# Reading the interface between a minibinder and salivary protein 15a

The starting design is a 92-residue minibinder that lays its strands and loops against a largely helical face of salivary protein 15a, from the sand fly Phlebotomus duboscqi.

Target sequence: ETPSQKCEEKYKGNTDKISCLHHCKYQYYGFIDVNYNIAQSEIRKFSNVLMDYGVVDKSKKRELKKVMHECAKQVKKEARKDSHWLNCRTSINYYRCVLTSKLIGPQRFDKAIQDYDKTISV

Starting design: SEEELLRKGKELEKRLRKELGDKVSVEVSFVEGKLPEVWVYHYNPKGSFTEKEIKRSRRVVERLGKEVFKEYEFEMELPVMDRLNLAVLTIL

Folding the sequences together gives this model.
């Protein structure tokens, strides 16, 4: 089964946990770990997938990874000040930060992630 | 107050679910040093939202946001992330 199938089954009938459904999928993709850590390996994986699927041109690799690193640092700093410490919103906030960088077209991103999802068996 | 914003968040969620379906949730975020944020998640289990569906969702969120949070002003940010139409209302 794909990450989407597994995570949708896990959160089936729990409409209050949509952010956690999203985090469940993205930790299987390797873009963030299950405990919300975003290290060099996660950034490398995420950037490679975006470039491999044509979402971001390979000539922008350095800029993309810099944005991902900066976003990871920012969301961790904010999480320390959050009344509800690290949680699924932390994960969403990271992707929101990356996506607002204007390097990424939202339609291309959405399709690429759906296509990538189909390549993973969990 | 945080309690008031949390209560209004639950009210917004109820109204949104009535108009957009049960794959909607609302969270209120409080981060020290930042303005409060109301996060609206609208998820499409069937696939990507069409541009028309994104626009409809955004119009509904904006309208109901103004009705529920009428005592406040807010700015709205609207990223789309893999079957997820996210709206973030920053309470000014």
């Amino acid at each position: 089964e794909t990450p989407s199938q597994k995570c949708e089954e896990k959160y089936k009938g729990n409409t209050d946990k949509i952010s956690c459904l999203h985090h469940c999928k993205y930790q299987y993709y390797g873009f963030i770990d299950v405990n919300y850590n975003i290290a060099q390996s996660e950034i490398r994986k995420f950037s490679n997938v975006l470039m491999d699927y044509g979402v971001v041109d390979k000539s922008k690799k350095r800029e993309l990874k810099k944005v991902m690193h900066e976003c990871a640092k920012q969301v961790k700093k904010e999480a320390r000040k959050d009344s509800h410490w690290l949680n699924c919103r932390t994960s969403i906030n990271y992707y929101r930060c990356v996506l607002t960088s204007k390097l990424i077209g939202p339609q291309r991103f959405d399709k690429a992630i759906q296509d990538y999802d189909k390549t993973i068996s969990v | 107050s945080e309690e008031e914003l949390l209560r209004k968040g639950k009210e917004l969620e109820k109204r949104l679910r009535k108009e957009l379906g049960d794959k909607v949730s609302v969270e209120v975020s409080f981060v020290e040093g930042k303005l409060p944020e109301v996060w609206v998640y609208h998820y499409n289990p069937k696939g990507s939202f069409t541009e028309k569906e994104i626009k409809r969702s955004r119009r509904v969120v904006e309208r109901l946001g103004k009705e529920v949070f009428k005592e406040y002003e807010f700015e709205m940010e609207l990223p789309v992330m893999d079957r997820l139409n996210l709206a973030v209302l920053t309470i000014l």

Every structure and binding outcome here is computed, not measured.

The binder's Trp39, Tyr41 and Tyr43 form an aromatic row across target Ile18, Leu21 and Ile92. Around them, Glu27 pairs with target Arg89, Glu37 and Glu77 with target Arg96, and Asp82 with target Lys25. Residues belong to the binder unless marked as the target's. Each step edits the best design so far, the incumbent, and is compared with it.

## The first helix and the rim

Do Asp22 to Glu and Arg83 to Gly favor or disfavor binding? They do neither in the prediction, so the start remains the incumbent. Residue 22 moves from target Thr15 to target Gly13 and Asn14. Glycine gives up a salt bridge with target Glu8 but also removes a positive charge near target Lys25, effects that may cancel.

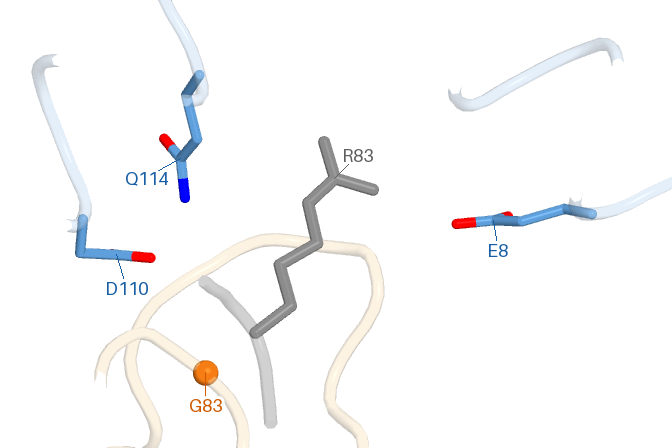
Arg83 to Gly, with the old side chain gray, the new residue orange, and target Glu8, Asp110 and Gln114 blue. The close-ups each come from a single predicted structure, whose polar contacts are dashed; the text counts only contacts that most of the models share.

How does predicted affinity change with Arg17 to Val and Pro79 to Gln? It rises, and both edits are carried forward. Arg17 hydrogen-bonds to target Thr15 and pairs with target Asp16, whereas valine makes no lasting contact. Gln79 grazes target Arg96, Leu99 and Thr100, which proline does not. Meanwhile Lys23 and Ser25 gain hydrogen bonds to the target backbone at Tyr11 and Ile18. Removing arginine may let this edge settle, or glutamine may suit a strand better than proline.

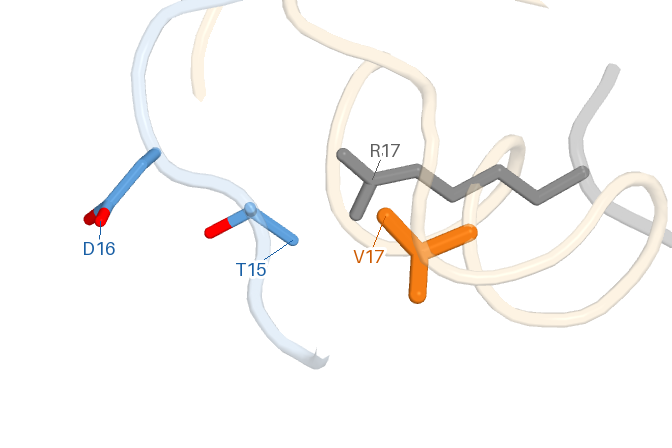
Arg17 to Val, beside target Thr15 and Asp16.

Are Val31 to Arg and Gln79 to Leu likely to strengthen binding? No, they are predicted to weaken it greatly. Val31 normally rests against target Glu78 and Asp82, acids that might seem to welcome arginine. But the variant cannot be placed reliably, so its contacts offer no explanation.

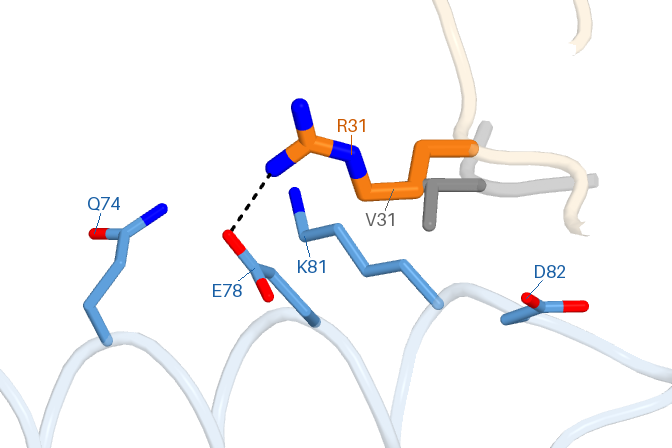
Val31 to Arg, near target Glu78, Lys81 and Asp82.

Good or bad for binding: Glu13 to Gln with Val31 to Phe? Probably bad, by the prediction. Gln13 gains a hydrogen bond to target Asp16, and residue 31 trades target Glu78 for target Leu86 and Arg89. However, Lys23 and Ser25 lose their bonds to the target backbone, which may outweigh those gains.

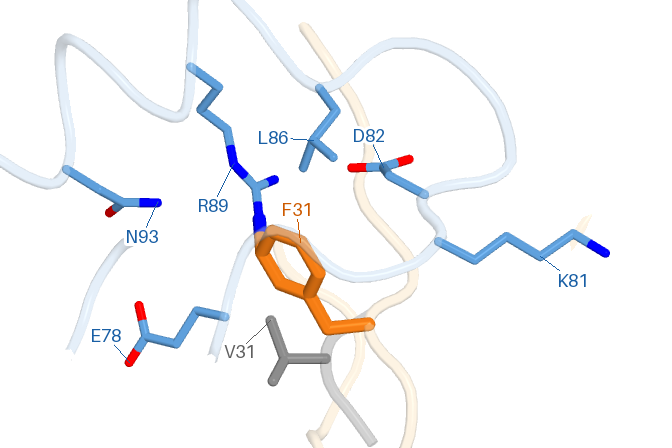
Val31 to Phe, among target Glu78, Asp82, Leu86 and Arg89.

True or false: with Glu13 to Gln and Gln79 to Phe, does the design bind less well than the incumbent? True, predicted binding is far weaker. Gln13 again bonds to target Asp16, while residue 79 goes from light contact to packing against target Ile92. The binder shifts, and Lys23 and Ser25 lose the same backbone bonds. Gln13 is common to both variants, but is never tested alone.

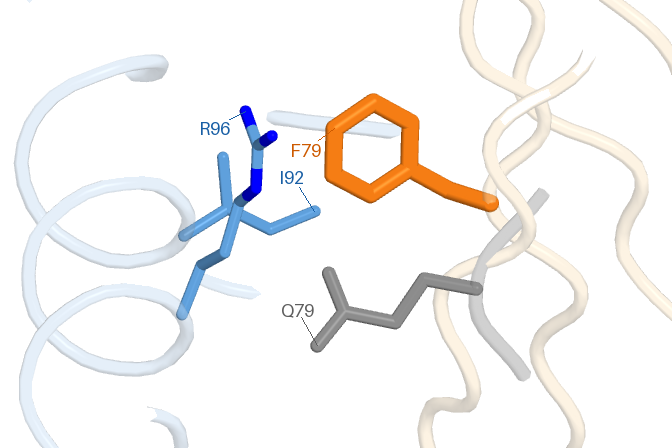
Gln79 to Phe, with target Ile92 and Arg96 and the old binder overlaid on the new pose.

## The first strand and the loops

Keep, cut or indifferent: Ser25 to Arg with Phe30 to Leu? Cut; modelled binding worsens sharply, and no dependable pose emerges. In the incumbent, Ser25 bonds to the backbone of target Ile18 and Phe30 leans on target His84. Arginine may be too large for so close an approach, though either edit could be responsible.

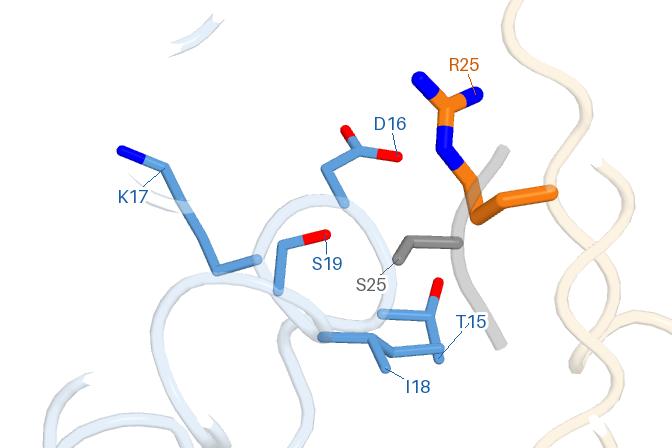
Ser25 to Arg, along target Thr15 through Ser19.

Is binding favored or disfavored by Glu27 to Trp and Asp82 to His? It is strongly disfavored in the prediction, with the binder's placement uncertain. The edits remove the acids that pair with target Arg89 and Lys25, plausibly spoiling the charge match at separate sites.

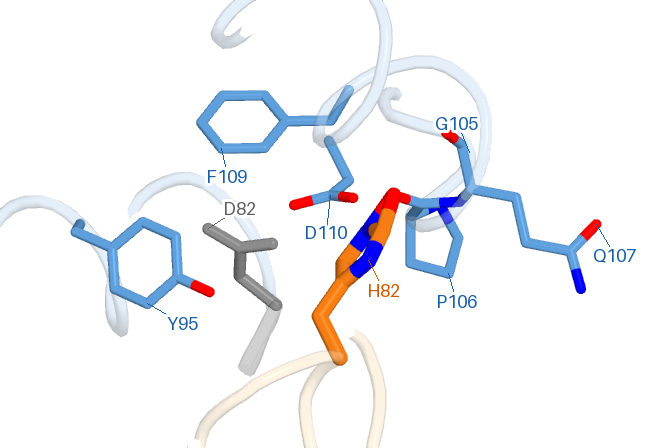
Binder Asp82 to His, near target Tyr95, Pro106 and Asp110, with the old binder overlaid on the new pose.

What happens to predicted affinity with Ser29 to Glu and Phe30 to Leu? It probably falls. Residue 29 exchanges a hydrogen bond to target Asp82 for one to target Asn93 and meets target Trp85 and Arg89, but brings negative charge near target Glu78. Leu30 keeps its backbone bond to target Asp82 while losing target His84. Repulsion and lost ring packing could each contribute.

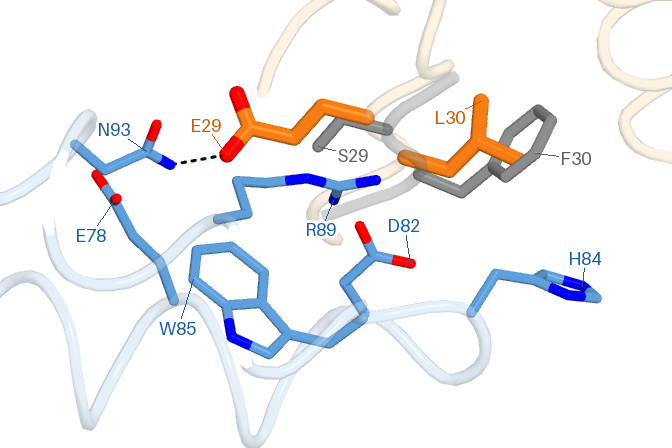
Ser29 to Glu and Phe30 to Leu, among target Glu78, Asp82, His84 and Asn93.

Is Ser29 to Glu likely to strengthen binding when paired with Pro45 to Lys? No, much weaker binding is expected. Ser29 bonds to target Asp82 in the incumbent, while Pro45 only brushes target Glu8. Proline might help by shaping its loop, but without a trustworthy pose that remains a guess.

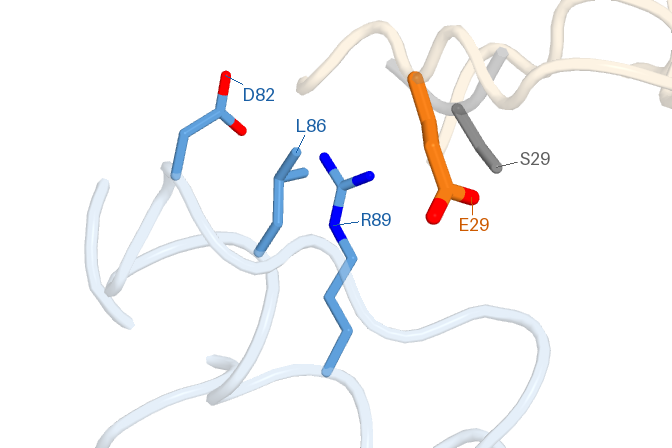
Ser29 to Glu, beside target Asp82, Leu86 and Arg89.

Are Val31 to His and Glu32 to His good or bad for binding? Very bad, as computed. His31 hydrogen-bonds to target Asp82, but residue 32 loses its backbone-to-backbone bond with target Lys81. Lys23 and Ser25 also release the target backbone, suggesting that a change in this loop can disturb the strand's far end.

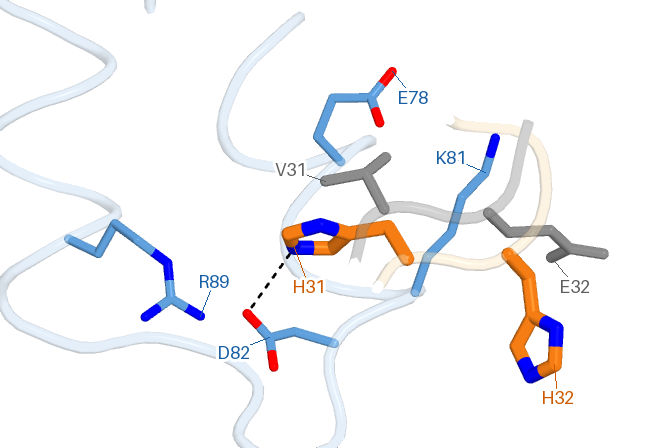
Val31 to His and Glu32 to His, facing target Glu78, Lys81 and Asp82.

Is it true that Lys23 to Val and Met81 to Trp leave binding below the incumbent's? True, far below in the prediction, and the complex has no reliable arrangement. Valine cannot reproduce lysine's side-chain bond to the backbone of target Tyr11. Flexible Met81 fits among target Ile92, Tyr95, Arg96 and Leu99, where a rigid indole may not.

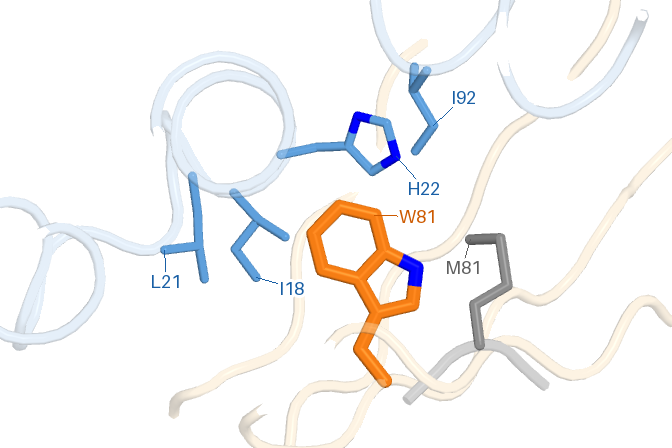
Met81 to Trp, near target Ile18, Leu21, His22 and Ile92, with the old binder overlaid on the new pose.

## Around target Glu8 and the aromatic row

What is the call on Asp22 to Glu with Arg83 to Lys: keep, cut or indifferent? Keep; predicted binding improves, and both edits join the incumbent. Residue 22 still touches target Asn14. Lys83 preserves the salt bridge to target Glu8 without arginine's close approach to target Lys25. Glycine, tried with Glu22 in an earlier background, loses attraction and repulsion alike, so keeping only the attraction may be the advantage.

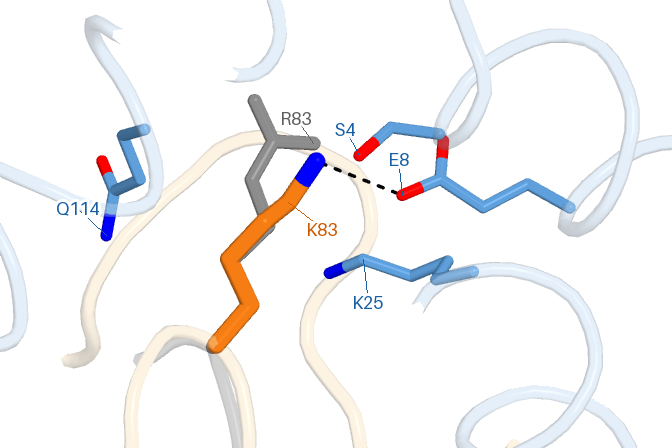
Arg83 to Lys, with target Glu8, Lys25 and Gln114.

Do Glu13 to Thr and Tyr43 to Ser work for or against binding? Heavily against it, the prediction says, leaving no credible pose. Glu13 hardly reaches target Thr15, but Tyr43 hydrogen-bonds to target Glu8 and Lys25 and covers target Ile18 and Leu21. Serine is too short for both jobs, making it the likelier cause.

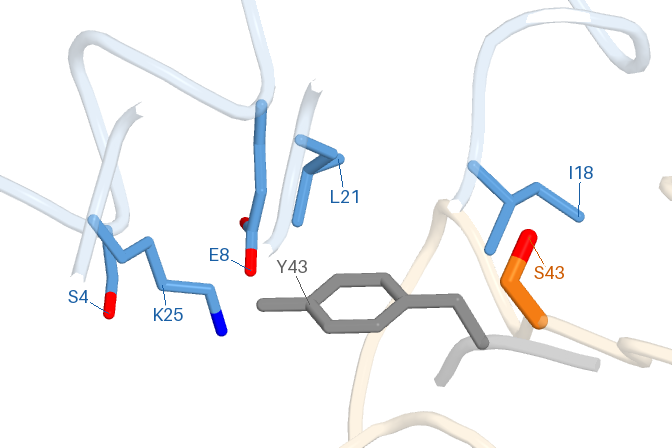
Tyr43 to Ser, opposite target Glu8, Ile18, Leu21 and Lys25.

Where does predicted affinity go with Lys83 to His and Val88 to Ser? It falls steeply. The binder moves, and residue 83 replaces its salt bridge to target Glu8 with a backbone hydrogen bond to target Lys25. Residue 88 leaves target Arg96 and merely skims target Asp110. Since the Gly83 variant tolerates losing that bridge, histidine's shape or the missing valine may matter more.

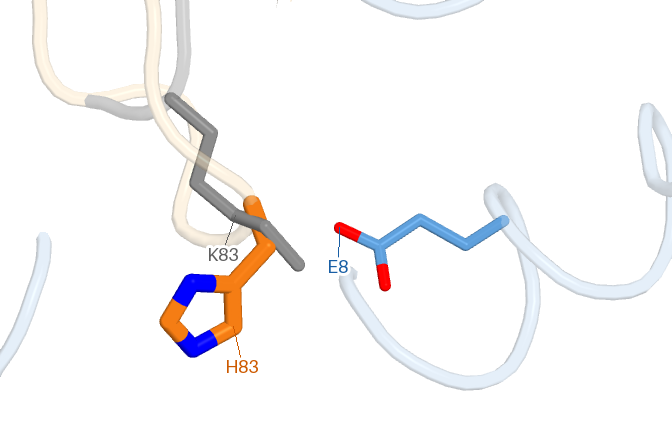
Lys83 to His, with target Glu8 and the old binder overlaid on the new pose.

Should Leu6 to Gln and Tyr43 to His strengthen binding? No, computed binding is much weaker, and the pose is unresolved. Leu6 ordinarily lies against target His84. Histidine keeps a ring at 43 but lacks tyrosine's reach toward target Glu8 and Lys25, so a ring alone may not suffice, although the helix edit could share the blame.

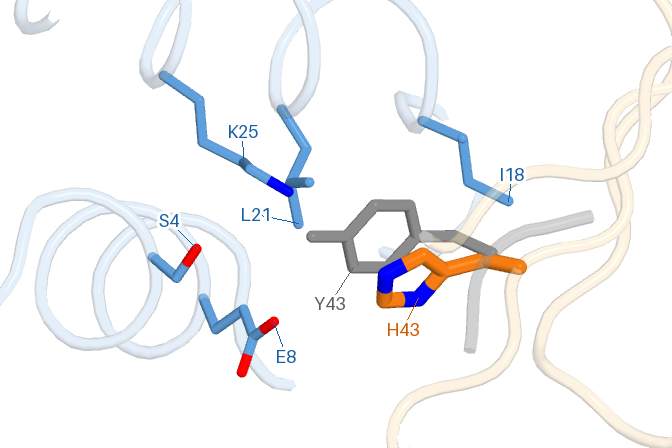
Tyr43 to His, beside target Glu8, Ile18, Leu21 and Lys25.

Good or bad for binding: Trp39 to Phe, on its own? Good, by the prediction, and it is carried forward. The smaller ring keeps target Arg89 and Asn93 while giving up target Ile92 and Arg96. Elsewhere, Glu2 and the Phe30 backbone gain hydrogen bonds to target Ser83. The credit belongs to this edit, perhaps because less bulk lets the binder settle against that target loop.

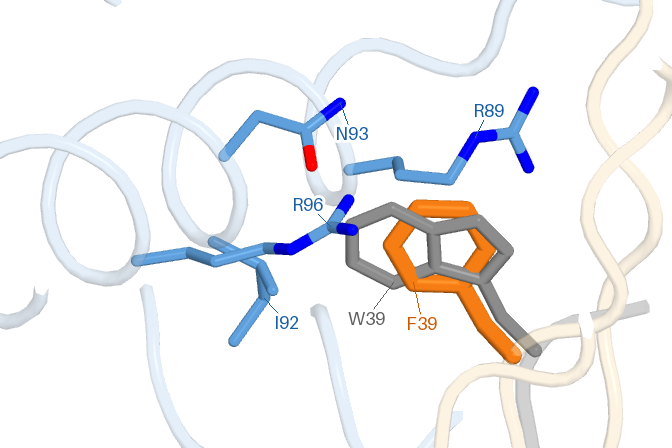
Trp39 to Phe, against target Arg89, Ile92, Asn93 and Arg96.

## The loop facing target Lys25 and Asp110

True or false: do Lys23 to Trp and Asp82 to Gly weaken binding? False; it is predicted to be about the same, and the incumbent stays. Residue 23 swaps backbone bonds with target Tyr11 and Lys12 for packing against target Lys12, Thr15 and Leu21. Glycine forfeits the salt bridge to target Lys25 and the hydrogen bond to target Tyr26. The new packing may offset that loss.

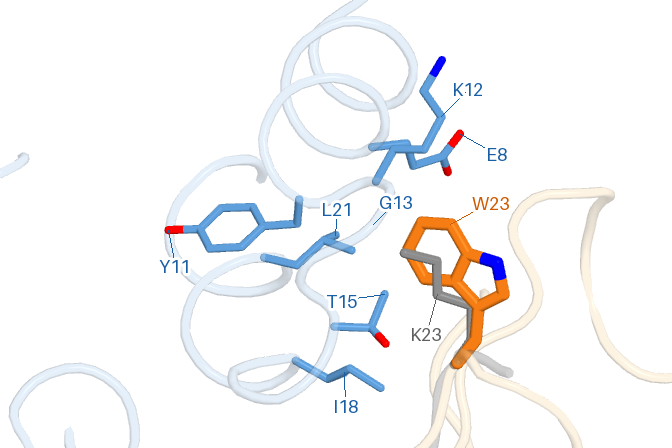
Lys23 to Trp, near target Tyr11, Lys12, Thr15 and Leu21.

Keep, cut or indifferent: Asp82 to Gly with Leu86 to Pro? Cut; predicted binding worsens. Glycine again lets go of target Lys25 and Tyr26, and proline loses leucine's faint contact with target Ile92 and Arg96. Phe30 also loses its bond to target Ser83. Proline, lacking a backbone NH, may distort its strand, or the loss of aspartate may go uncompensated here.

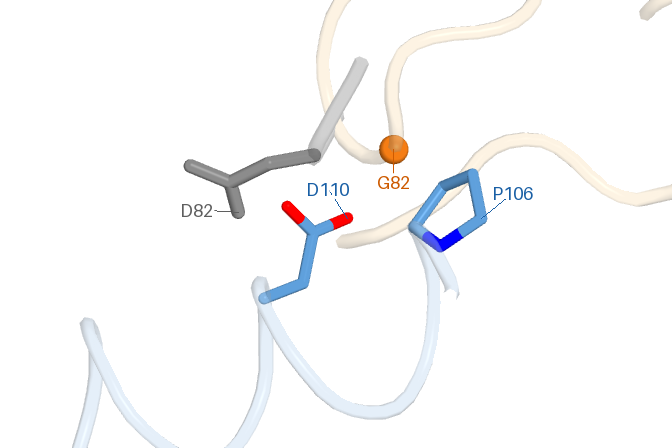
Binder Asp82 to Gly, near target Pro106 and Asp110, with the old binder overlaid on the new pose.

## The whole interface

The best design carries Arg17 to Val, Asp22 to Glu, Trp39 to Phe, Pro79 to Gln and Arg83 to Lys. Its predicted binding is far better than the start's, and its interface is modelled with confidence.

Final design: SEEELLRKGKELEKRLVKELGEKVSVEVSFVEGKLPEVFVYHYNPKGSFTEKEIKRSRRVVERLGKEVFKEYEFEMELQVMDKLNLAVLTIL

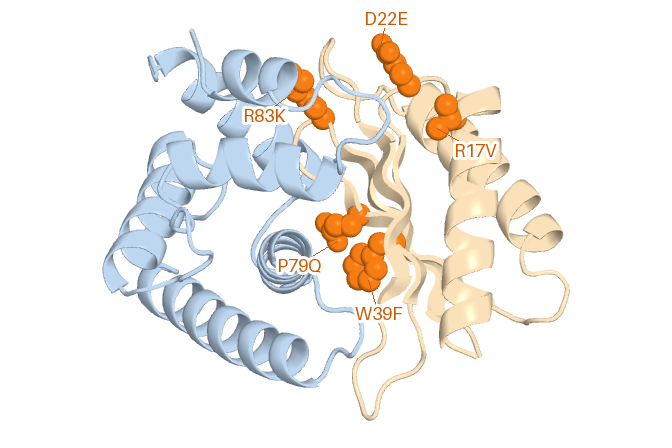
The final complex, with the target pale blue, the binder pale orange and side chains that differ from the start as orange spheres.

What does this target want from a binder? The predictions favor an aromatic row of suitable size: phenylalanine over tryptophan at 39, Tyr41 over target Ile18 and Ile92, and tyrosine at 43 for both packing and hydrogen bonding. Flexible Met81 and compact Val88 add nonpolar contact around target Arg96. Acids at 27, 37, 77 and 82 meet the target's basic residues, though Asp82 is dispensable alongside Trp23, and Lys83 reaches target Glu8 without crowding target Lys25. Positions 37, 41 and 77 are never edited, so their roles rest on modelled contacts alone.

The predictions also favor a close-fitting first strand, with serines at 25 and 29, phenylalanine at 30, valine at 31, and hydrogen bonds to the target backbone at both ends. They argue against larger residues at 25 and 31, an acid at 29, a shorter residue at 43, tryptophan at 27 or 81, and proline at 86. Each of these warnings comes from paired edits, so the partner may bear part of the cost.